The starting design was a 67-residue helical minibinder, modelled against the protein component of bacterial ribonuclease P.

Target sequence: MLPRHERLRRRKDFLACYQEGKTYAQAHLVLYVRPQASGRRFGFVVGKKVGKAVVRNRVKRRLRAACRECLPNLSDGFDAVFVARKNAAEADYHQLLREMQSLFQSAKVWKVSAEP

Starting binder sequence: MFSEEQKAQLNLIAKILEVLVLAGMISPEEAQRRYEKYEREIGSAGDSEKVFKRIAKILLDMLGIPQ

Co-folded model of the target and the binder:
Amino acid sequence: MLPRHERLRRRKDFLACYQEGKTYAQAHLVLYVRPQASGRRFGFVVGKKVGKAVVRNRVKRRLRAACRECLPNLSDGFDAVFVARKNAAEADYHQLLREMQSLFQSAKVWKVSAEP
Amino acid sequence: MFSEEQKAQLNLIAKILEVLVLAGMISPEEAQRRYEKYEREIGSAGDSEKVFKRIAKILLDMLGIPQ
């Protein structure tokens, strides 16, 4: 769903987000954001306690889809890691999208000038 | 007591354990038990970087980060 150049792939990049990044939390999601010179990359983490593989894959797909919907409203120059909390499968798509939007806003990566 | 390298390794271990707790993957009590264990392992290691990499792999695998 996301372009390859906007995907976090290396463990060291995830670790950098956890160590250097600021943390923001909602009921079903946690966000780690660290500044970068340019570009933006996204990682999605869904641990085993969220559910069986089918459930975890569904949650991950929903998070990627929600992130894709947010892309036109996002600034540049950061790496972000979304961590699904164990109850994330209980949220519907719109709840996950609202939480993601709130997290991006709290992290100050949501473009302010998008409103008329 | 700990070198600067060891302090950085322990700080990152603590941060990953916090992620696991926030995600609900482990309890706060398990996180504390693991931290104390890893602190001993890092502090007694001849090559703490090797020990740190093994610990980080274990913890990141719990989060579902492959590699």

All structures and effects on binding described here were computed from models of the complex, and none was measured.

The binder presented its first and third helices to the target. Along helix 1, L12 and I16 rested on target Q19 and L15 respectively, V19 sat among target Y18, Y32 and V83, and L22 lay against target V30. The backbones of binder L22 and A23 hydrogen-bonded to target R85 and K86. In the following loop, M25 lay across target G47, K49 and K86, its backbone bonded to K49.

On helix 3, binder L60 covered target R11, L15 and Y18, D61 formed a salt bridge with target R11, and L63 met target Y18 and V45. In the binder's tail, I65 touched target F14, Y18 and V45, and Q67 leaned on target R11.

Round 1 tested V19W, and predicted binding was reduced. Valine had fitted among target Y18, Y32 and V83, whereas the tryptophan variant could not be placed reliably. The bulky indole probably needed more room than this site offered. The starting design remained the incumbent, the best design so far and the basis for the next round.

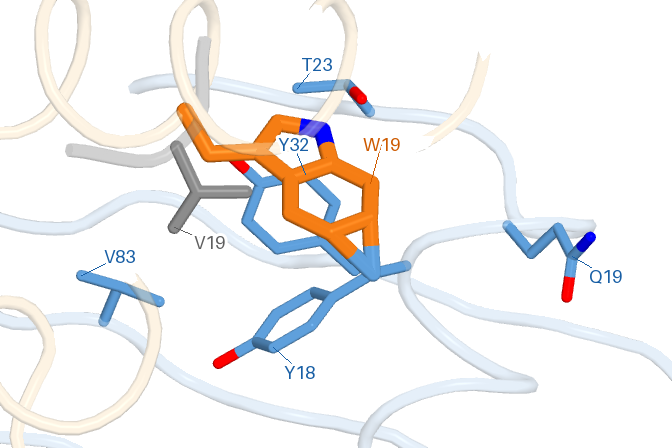
Binder V19W beside target Y18, Y32 and V83, with the old side chain in gray, the new one in orange and target residues in blue. Only one of the repeated predictions is pictured each time, with dashes for its possible hydrogen bonds; the text counts only contacts that most of the models share.

In round 2, L63T was disfavored by the calculation. Leucine had packed against target Y18 and V45, but threonine only grazed V45, V46 and G47, and binder M25 also lost contact with target K86. A shorter, more polar side chain seemed to leave this hydrophobic patch poorly covered, so leucine stayed.

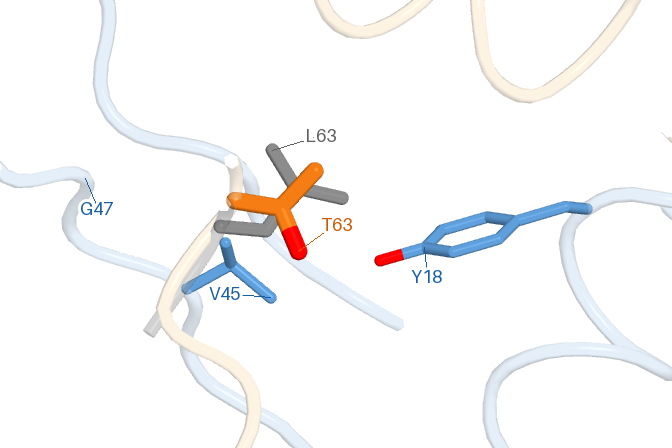
Binder L63T with target Y18, V45 and G47.

Round 3 combined A23L+Q67W, and the variant was predicted to bind far worse. Binder A23 had shared a backbone hydrogen bond with target K86, and binder Q67 had touched target R11; now the complex had no dependable arrangement. Crowding where the two backbones approached was a plausible cause, although the substitutions were not separated. Neither was kept.

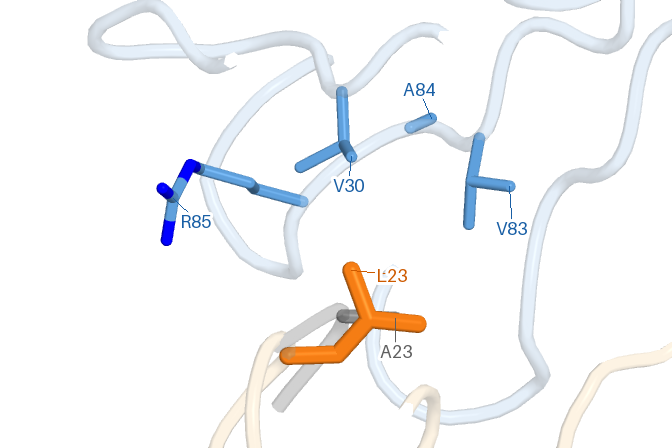
Binder A23L near target V30, V83, A84 and R85.

With M25Y in round 4, predicted binding was greatly improved. Tyrosine retained methionine's packing against target G47, K49 and K86 and extended it to V50. The backbone bond to target K49 disappeared, but the new side chain hydrogen-bonded to the backbones of target G47 and A84. Binder L63 also gained a backbone-to-backbone bond with target G47. A rigid ring tipped with a hydroxyl can fill space while satisfying exposed peptide groups, which probably suited these target loops. This variant became the incumbent.

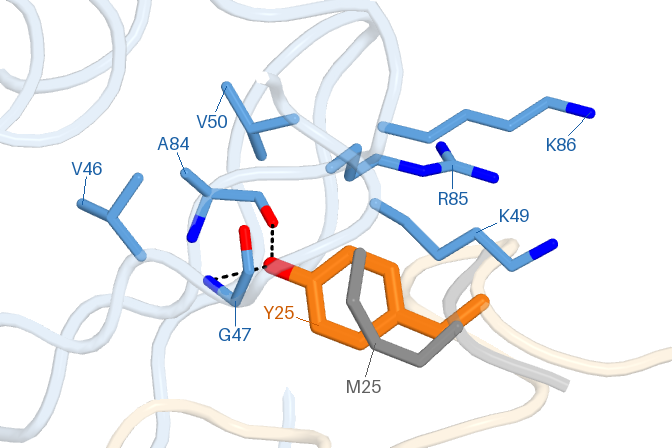
Binder M25Y among target G47, K49, V50, A84 and K86.

Round 5 changed the same position with Y25L, which the calculation strongly disfavored. Leucine packed only against target G47, and the hydroxyl's hydrogen bonds were gone. The binder backbone bonded to target K49 from position 25 and to target R11 from Q67, apparently without making up the loss. Hydrophobic character alone seemed insufficient here, and tyrosine was retained.

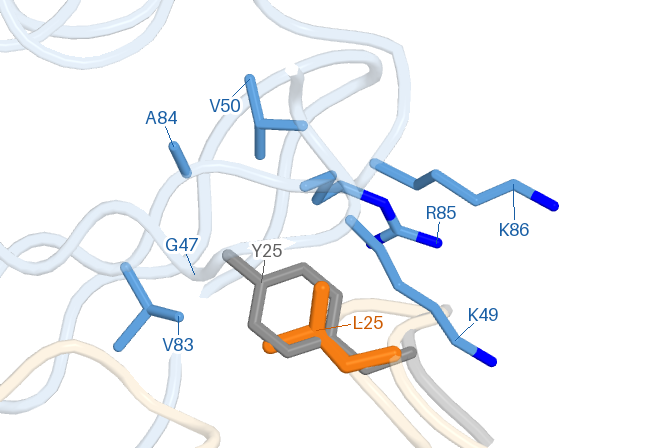
Binder Y25L with target G47, K49, V50, A84 and K86.

The pair in round 6, V19M+P66Y, was predicted to bind worse. Methionine reached the same target residues as valine (Y18, Y32 and V83), and tyrosine settled against target R11, which proline had only brushed. However, binder L63 lost both its packing with target Y18 and its backbone bond to target G47. Either substitution might have shifted the end of helix 3, and both were dropped.

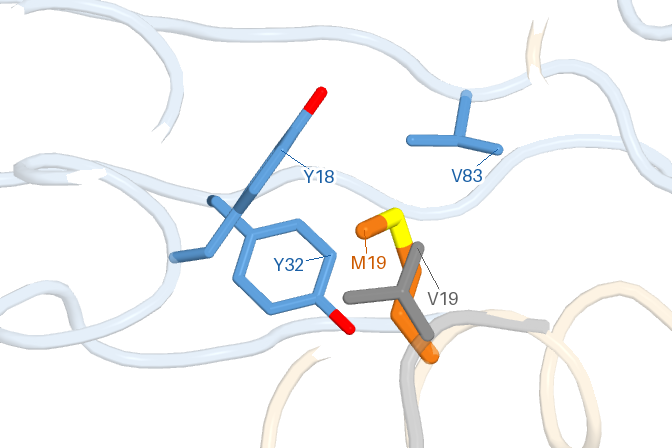
Binder V19M beside target Y18, Y32 and V83.

Round 7 introduced L12K and left predicted binding essentially unchanged. In the incumbent, leucine touched target L15 and Q19, while lysine kept only Q19. That lost contact appeared to matter little, perhaps because it lay at the rim of the interface, where a charged group can stay in water. The incumbent kept L12.

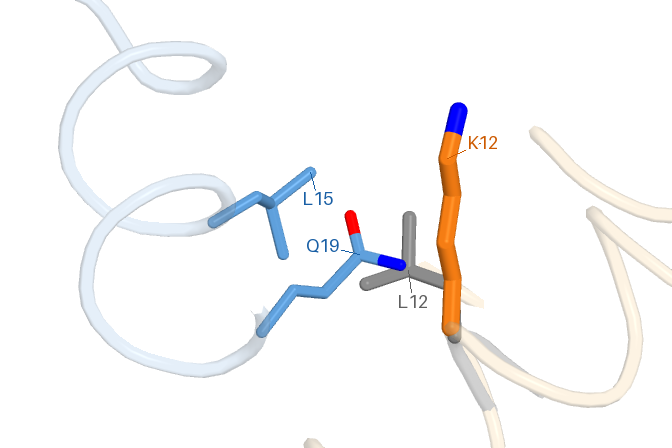
Binder L12K next to target L15 and Q19.

In round 8, A23Y sharply reduced predicted binding. Alanine had allowed a backbone hydrogen bond with target K86, but with tyrosine the model found no trustworthy placement for the binder. This single substitution showed that enlarging position 23 could be damaging by itself, supporting the crowding proposed for round 3. Alanine stayed.

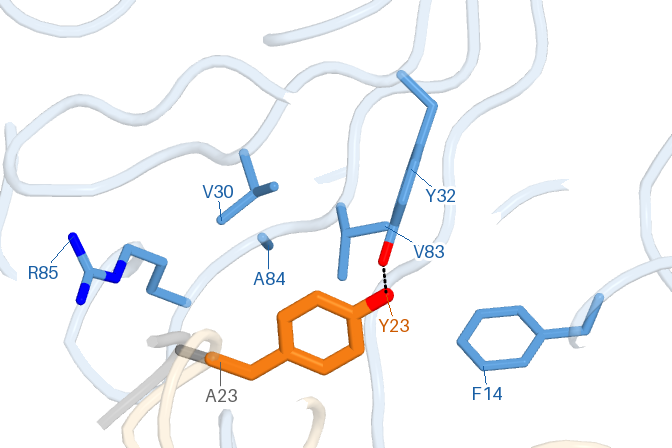
Binder A23Y with target V30, Y32, V83, A84 and R85.

Round 9 tried V19Y+Y25E, a combination predicted to bind much worse. It replaced both the valine nestled against target Y18, Y32 and V83 and the tyrosine bonded to target G47 and A84. The resulting complex was too uncertain for new contacts to be read. A large ring at binder position 19 recalled round 1, but either change could have contributed, and the incumbent stood.

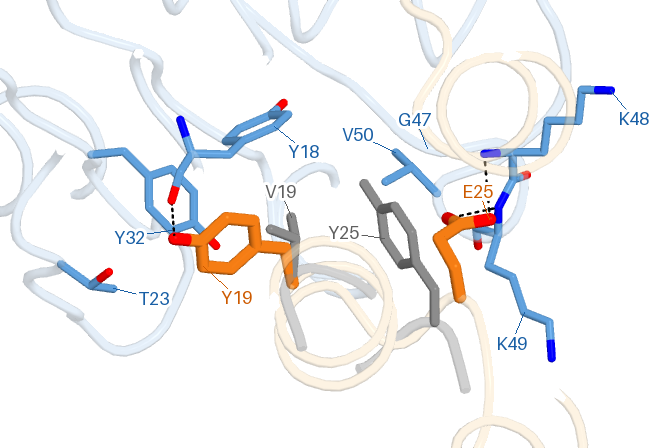
Binder V19Y+Y25E with target Y18, Y32, G47, K48 and K49.

V19A+Y25H, in round 10, was heavily disfavored. Of valine's target partners, alanine kept only Y32. Histidine touched target K49 and K86 and bonded to K49 through its backbone, but it lacked tyrosine's hydrogen bonds to target G47 and A84. Binder L63 also lost target V45. The shorter ring probably could not span the tyrosine site, though this round alone could not divide the loss between the substitutions. The pair was set aside.

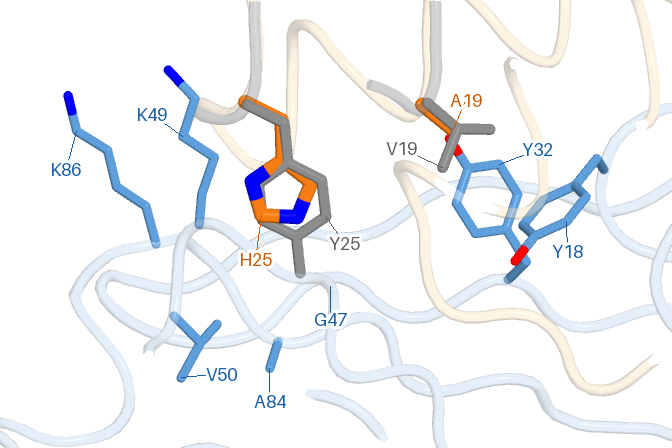
Binder V19A+Y25H with target Y18, Y32, G47, K49, A84 and K86.

Round 11 made the substitution I65V, and predicted binding was improved. In the incumbent, isoleucine touched target F14 and V45; valine held both and reached Y18 as well. Neighboring binder P66 came to rest on target F14, although binder L63 gave up target V45. Removing one carbon while keeping a branched hydrophobic side chain may have let the tail sit more snugly against the aromatic rings. The new incumbent carried M25Y+I65V.

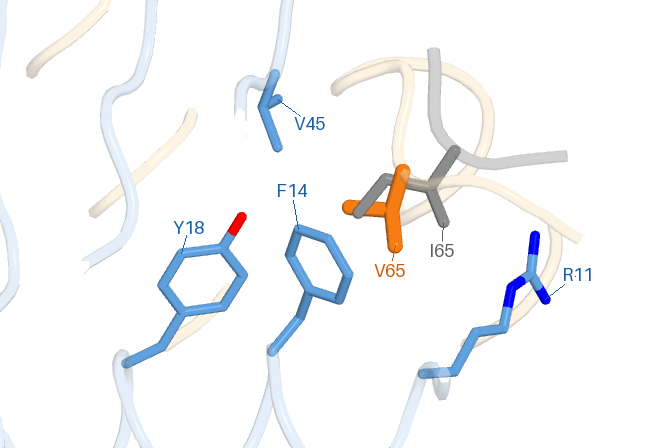
Binder I65V among target R11, F14, Y18 and V45.

In round 12, Y25E on its own was predicted to bind worse. Glutamate lay along target G47, K48 and K49 and hydrogen-bonded to the backbones of both lysines, but tyrosine's links to target V50, A84 and K86 were lost. Elsewhere, binder D61 gained a salt bridge with target R11, and binder M62 a backbone bond with target K48. An acidic group is a reasonable match for a lysine-rich stretch, yet it apparently could not replace a ring that bridged both target loops. Tyrosine remained.

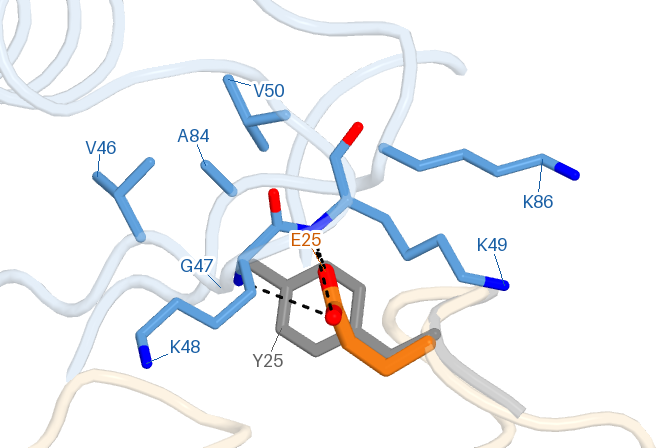
Binder Y25E near target G47, K48, K49, V50, A84 and K86.

Round 13 paired V19A+K57S, and the calculation favored it. Alanine again touched only target Y32, giving up Y18 and V83, while serine, like the lysine before it, scarcely reached target R11. These contacts did not explain the gain. A smaller residue at 19 might have eased the fit, or removing lysine might have relieved repulsion from a positively charged target, but neither was tested alone. Both entered the incumbent. In hindsight, Y25H became the likelier source of the loss in round 10.

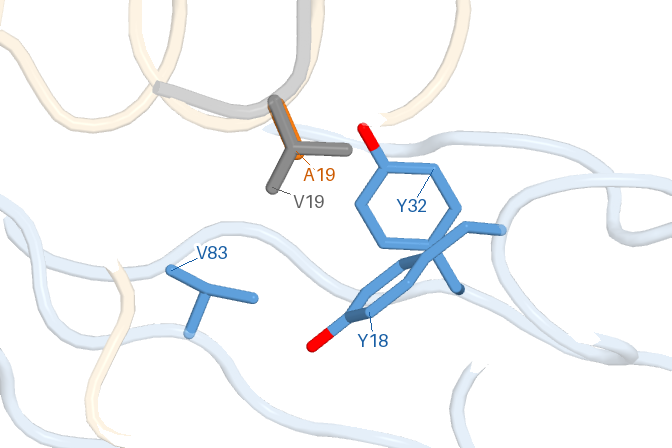
Binder V19A beside target Y18, Y32 and V83.

L60Y followed in round 14, where predicted binding was greatly reduced. Leucine had covered target R11, L15 and Y18. Tyrosine kept the first two and hydrogen-bonded to the backbone of R11, but lost Y18. Binder D61 also formed a salt bridge with target K48. The added polar contacts seemed a poor trade for leucine's fit against the target helix, and the substitution was discarded.

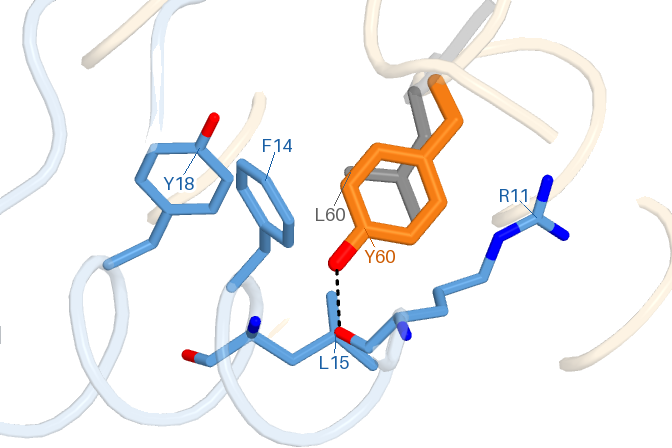
Binder L60Y with target R11, F14, L15 and Y18.

Round 15 tested L60I+L63I, which was predicted to bind worse. Binder I60 kept target R11 and L15 but lost Y18. Binder I63 retained its contact with target Y18 and its backbone bond to G47, and added V45 and V83. Meanwhile, binder V65 came away from target F14, Y18 and V45. Isoleucine branches closer to the backbone than leucine, and that change of shape, at either position, may have displaced the tail. Both leucines stayed.

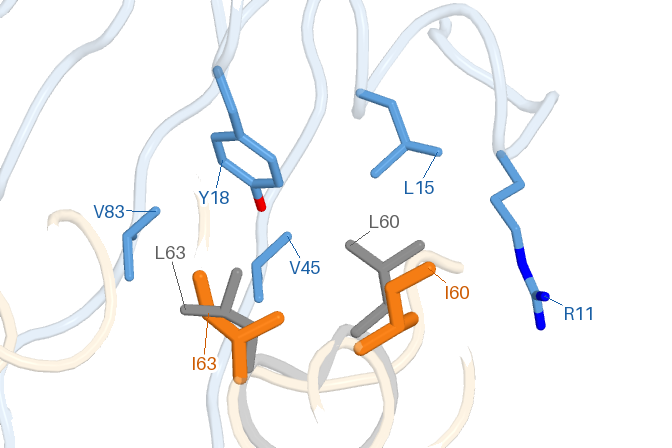
Binder L60I+L63I with target R11, L15, Y18, V45 and V83.

After M62N in round 16, predicted binding was about the same. Methionine and asparagine each made only glancing contact with target G47 and K48, so there was probably little to gain or lose from this side chain. The incumbent kept methionine.

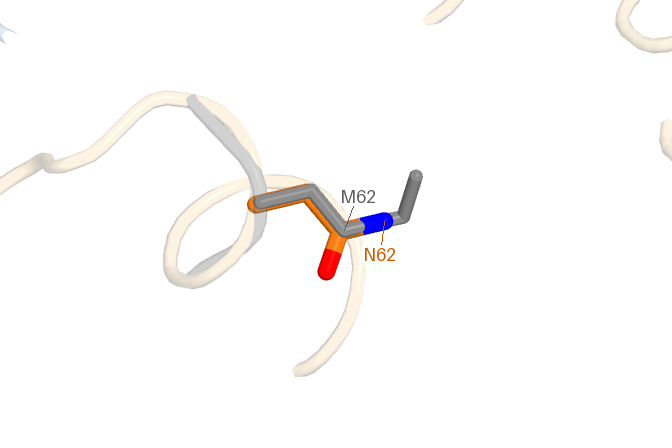
Binder M62N, with no target residue close enough to be drawn.

Round 17 introduced S57E, which the calculation neither favored nor disfavored. Serine had hardly touched target R11, whereas glutamate formed a salt bridge with it. Exposed ion pairs often yield little because both partners must shed water, and that may have applied here. Serine was retained.

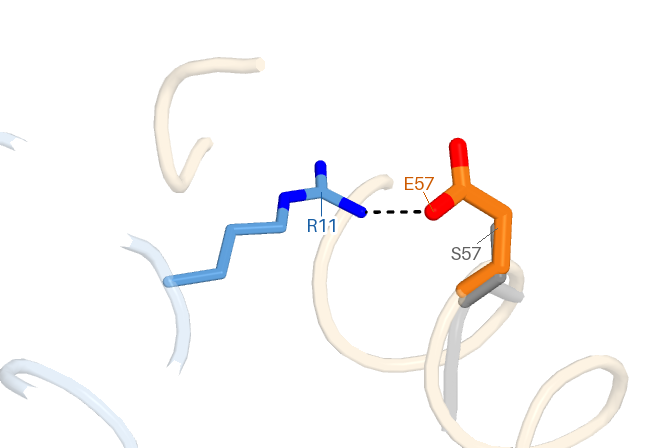
Binder S57E beside target R11.

The best design overall was therefore the incumbent from round 13, carrying V19A+M25Y+K57S+I65V. It was predicted to bind far better than the starting design, and its interface was modelled with confidence.

Final binder sequence: MFSEEQKAQLNLIAKILEALVLAGYISPEEAQRRYEKYEREIGSAGDSEKVFKRIASILLDMLGVPQ

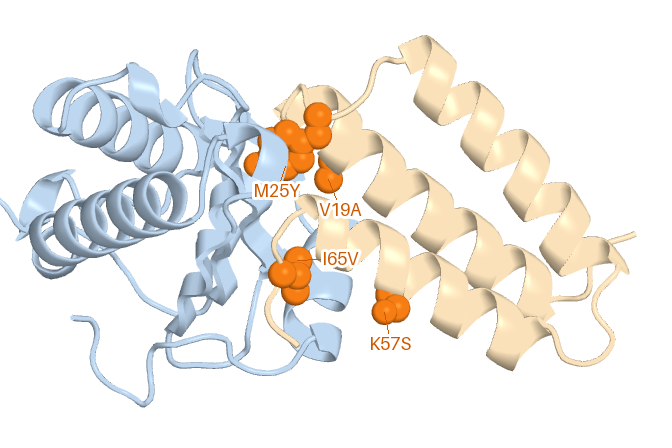
The whole final complex, with the target in pale blue, the binder in pale orange and the side chains that differ from the start as orange spheres.

Taken together, the predictions favored a binder anchored in two regions. The first centered on tyrosine at binder position 25, which packed against target G47, K49, V50 and K86 and hydrogen-bonded to the backbones of G47 and A84. Methionine, leucine and glutamate were all predicted to bind worse there, as was a pair containing histidine. The second was the hydrophobic surface of target F14, L15, Y18 and V45, best covered by binder L60, L63 and V65, with P66 alongside. Shape appeared to matter as well as hydrophobicity: tyrosine at 60, threonine at 63 and isoleucine at both were disfavored, and each variant in which position 60 lost target Y18 fared worse.

On binder helix 1, the predictions favored small side chains: alanine at 23, where the backbone bonded to target K86, and alanine or valine at 19, facing target Y32. Every variant with a larger residue at either position had reduced predicted binding, although several carried a second substitution. Binder positions 12 and 62 tolerated the polar replacements tried, and serine and glutamate served about equally at 57. The changes to avoid, by these calculations, were added bulk at 19 or 23, removal of the tyrosine at 25, and new hydrogen bonds or salt bridges gained at the expense of close hydrophobic packing.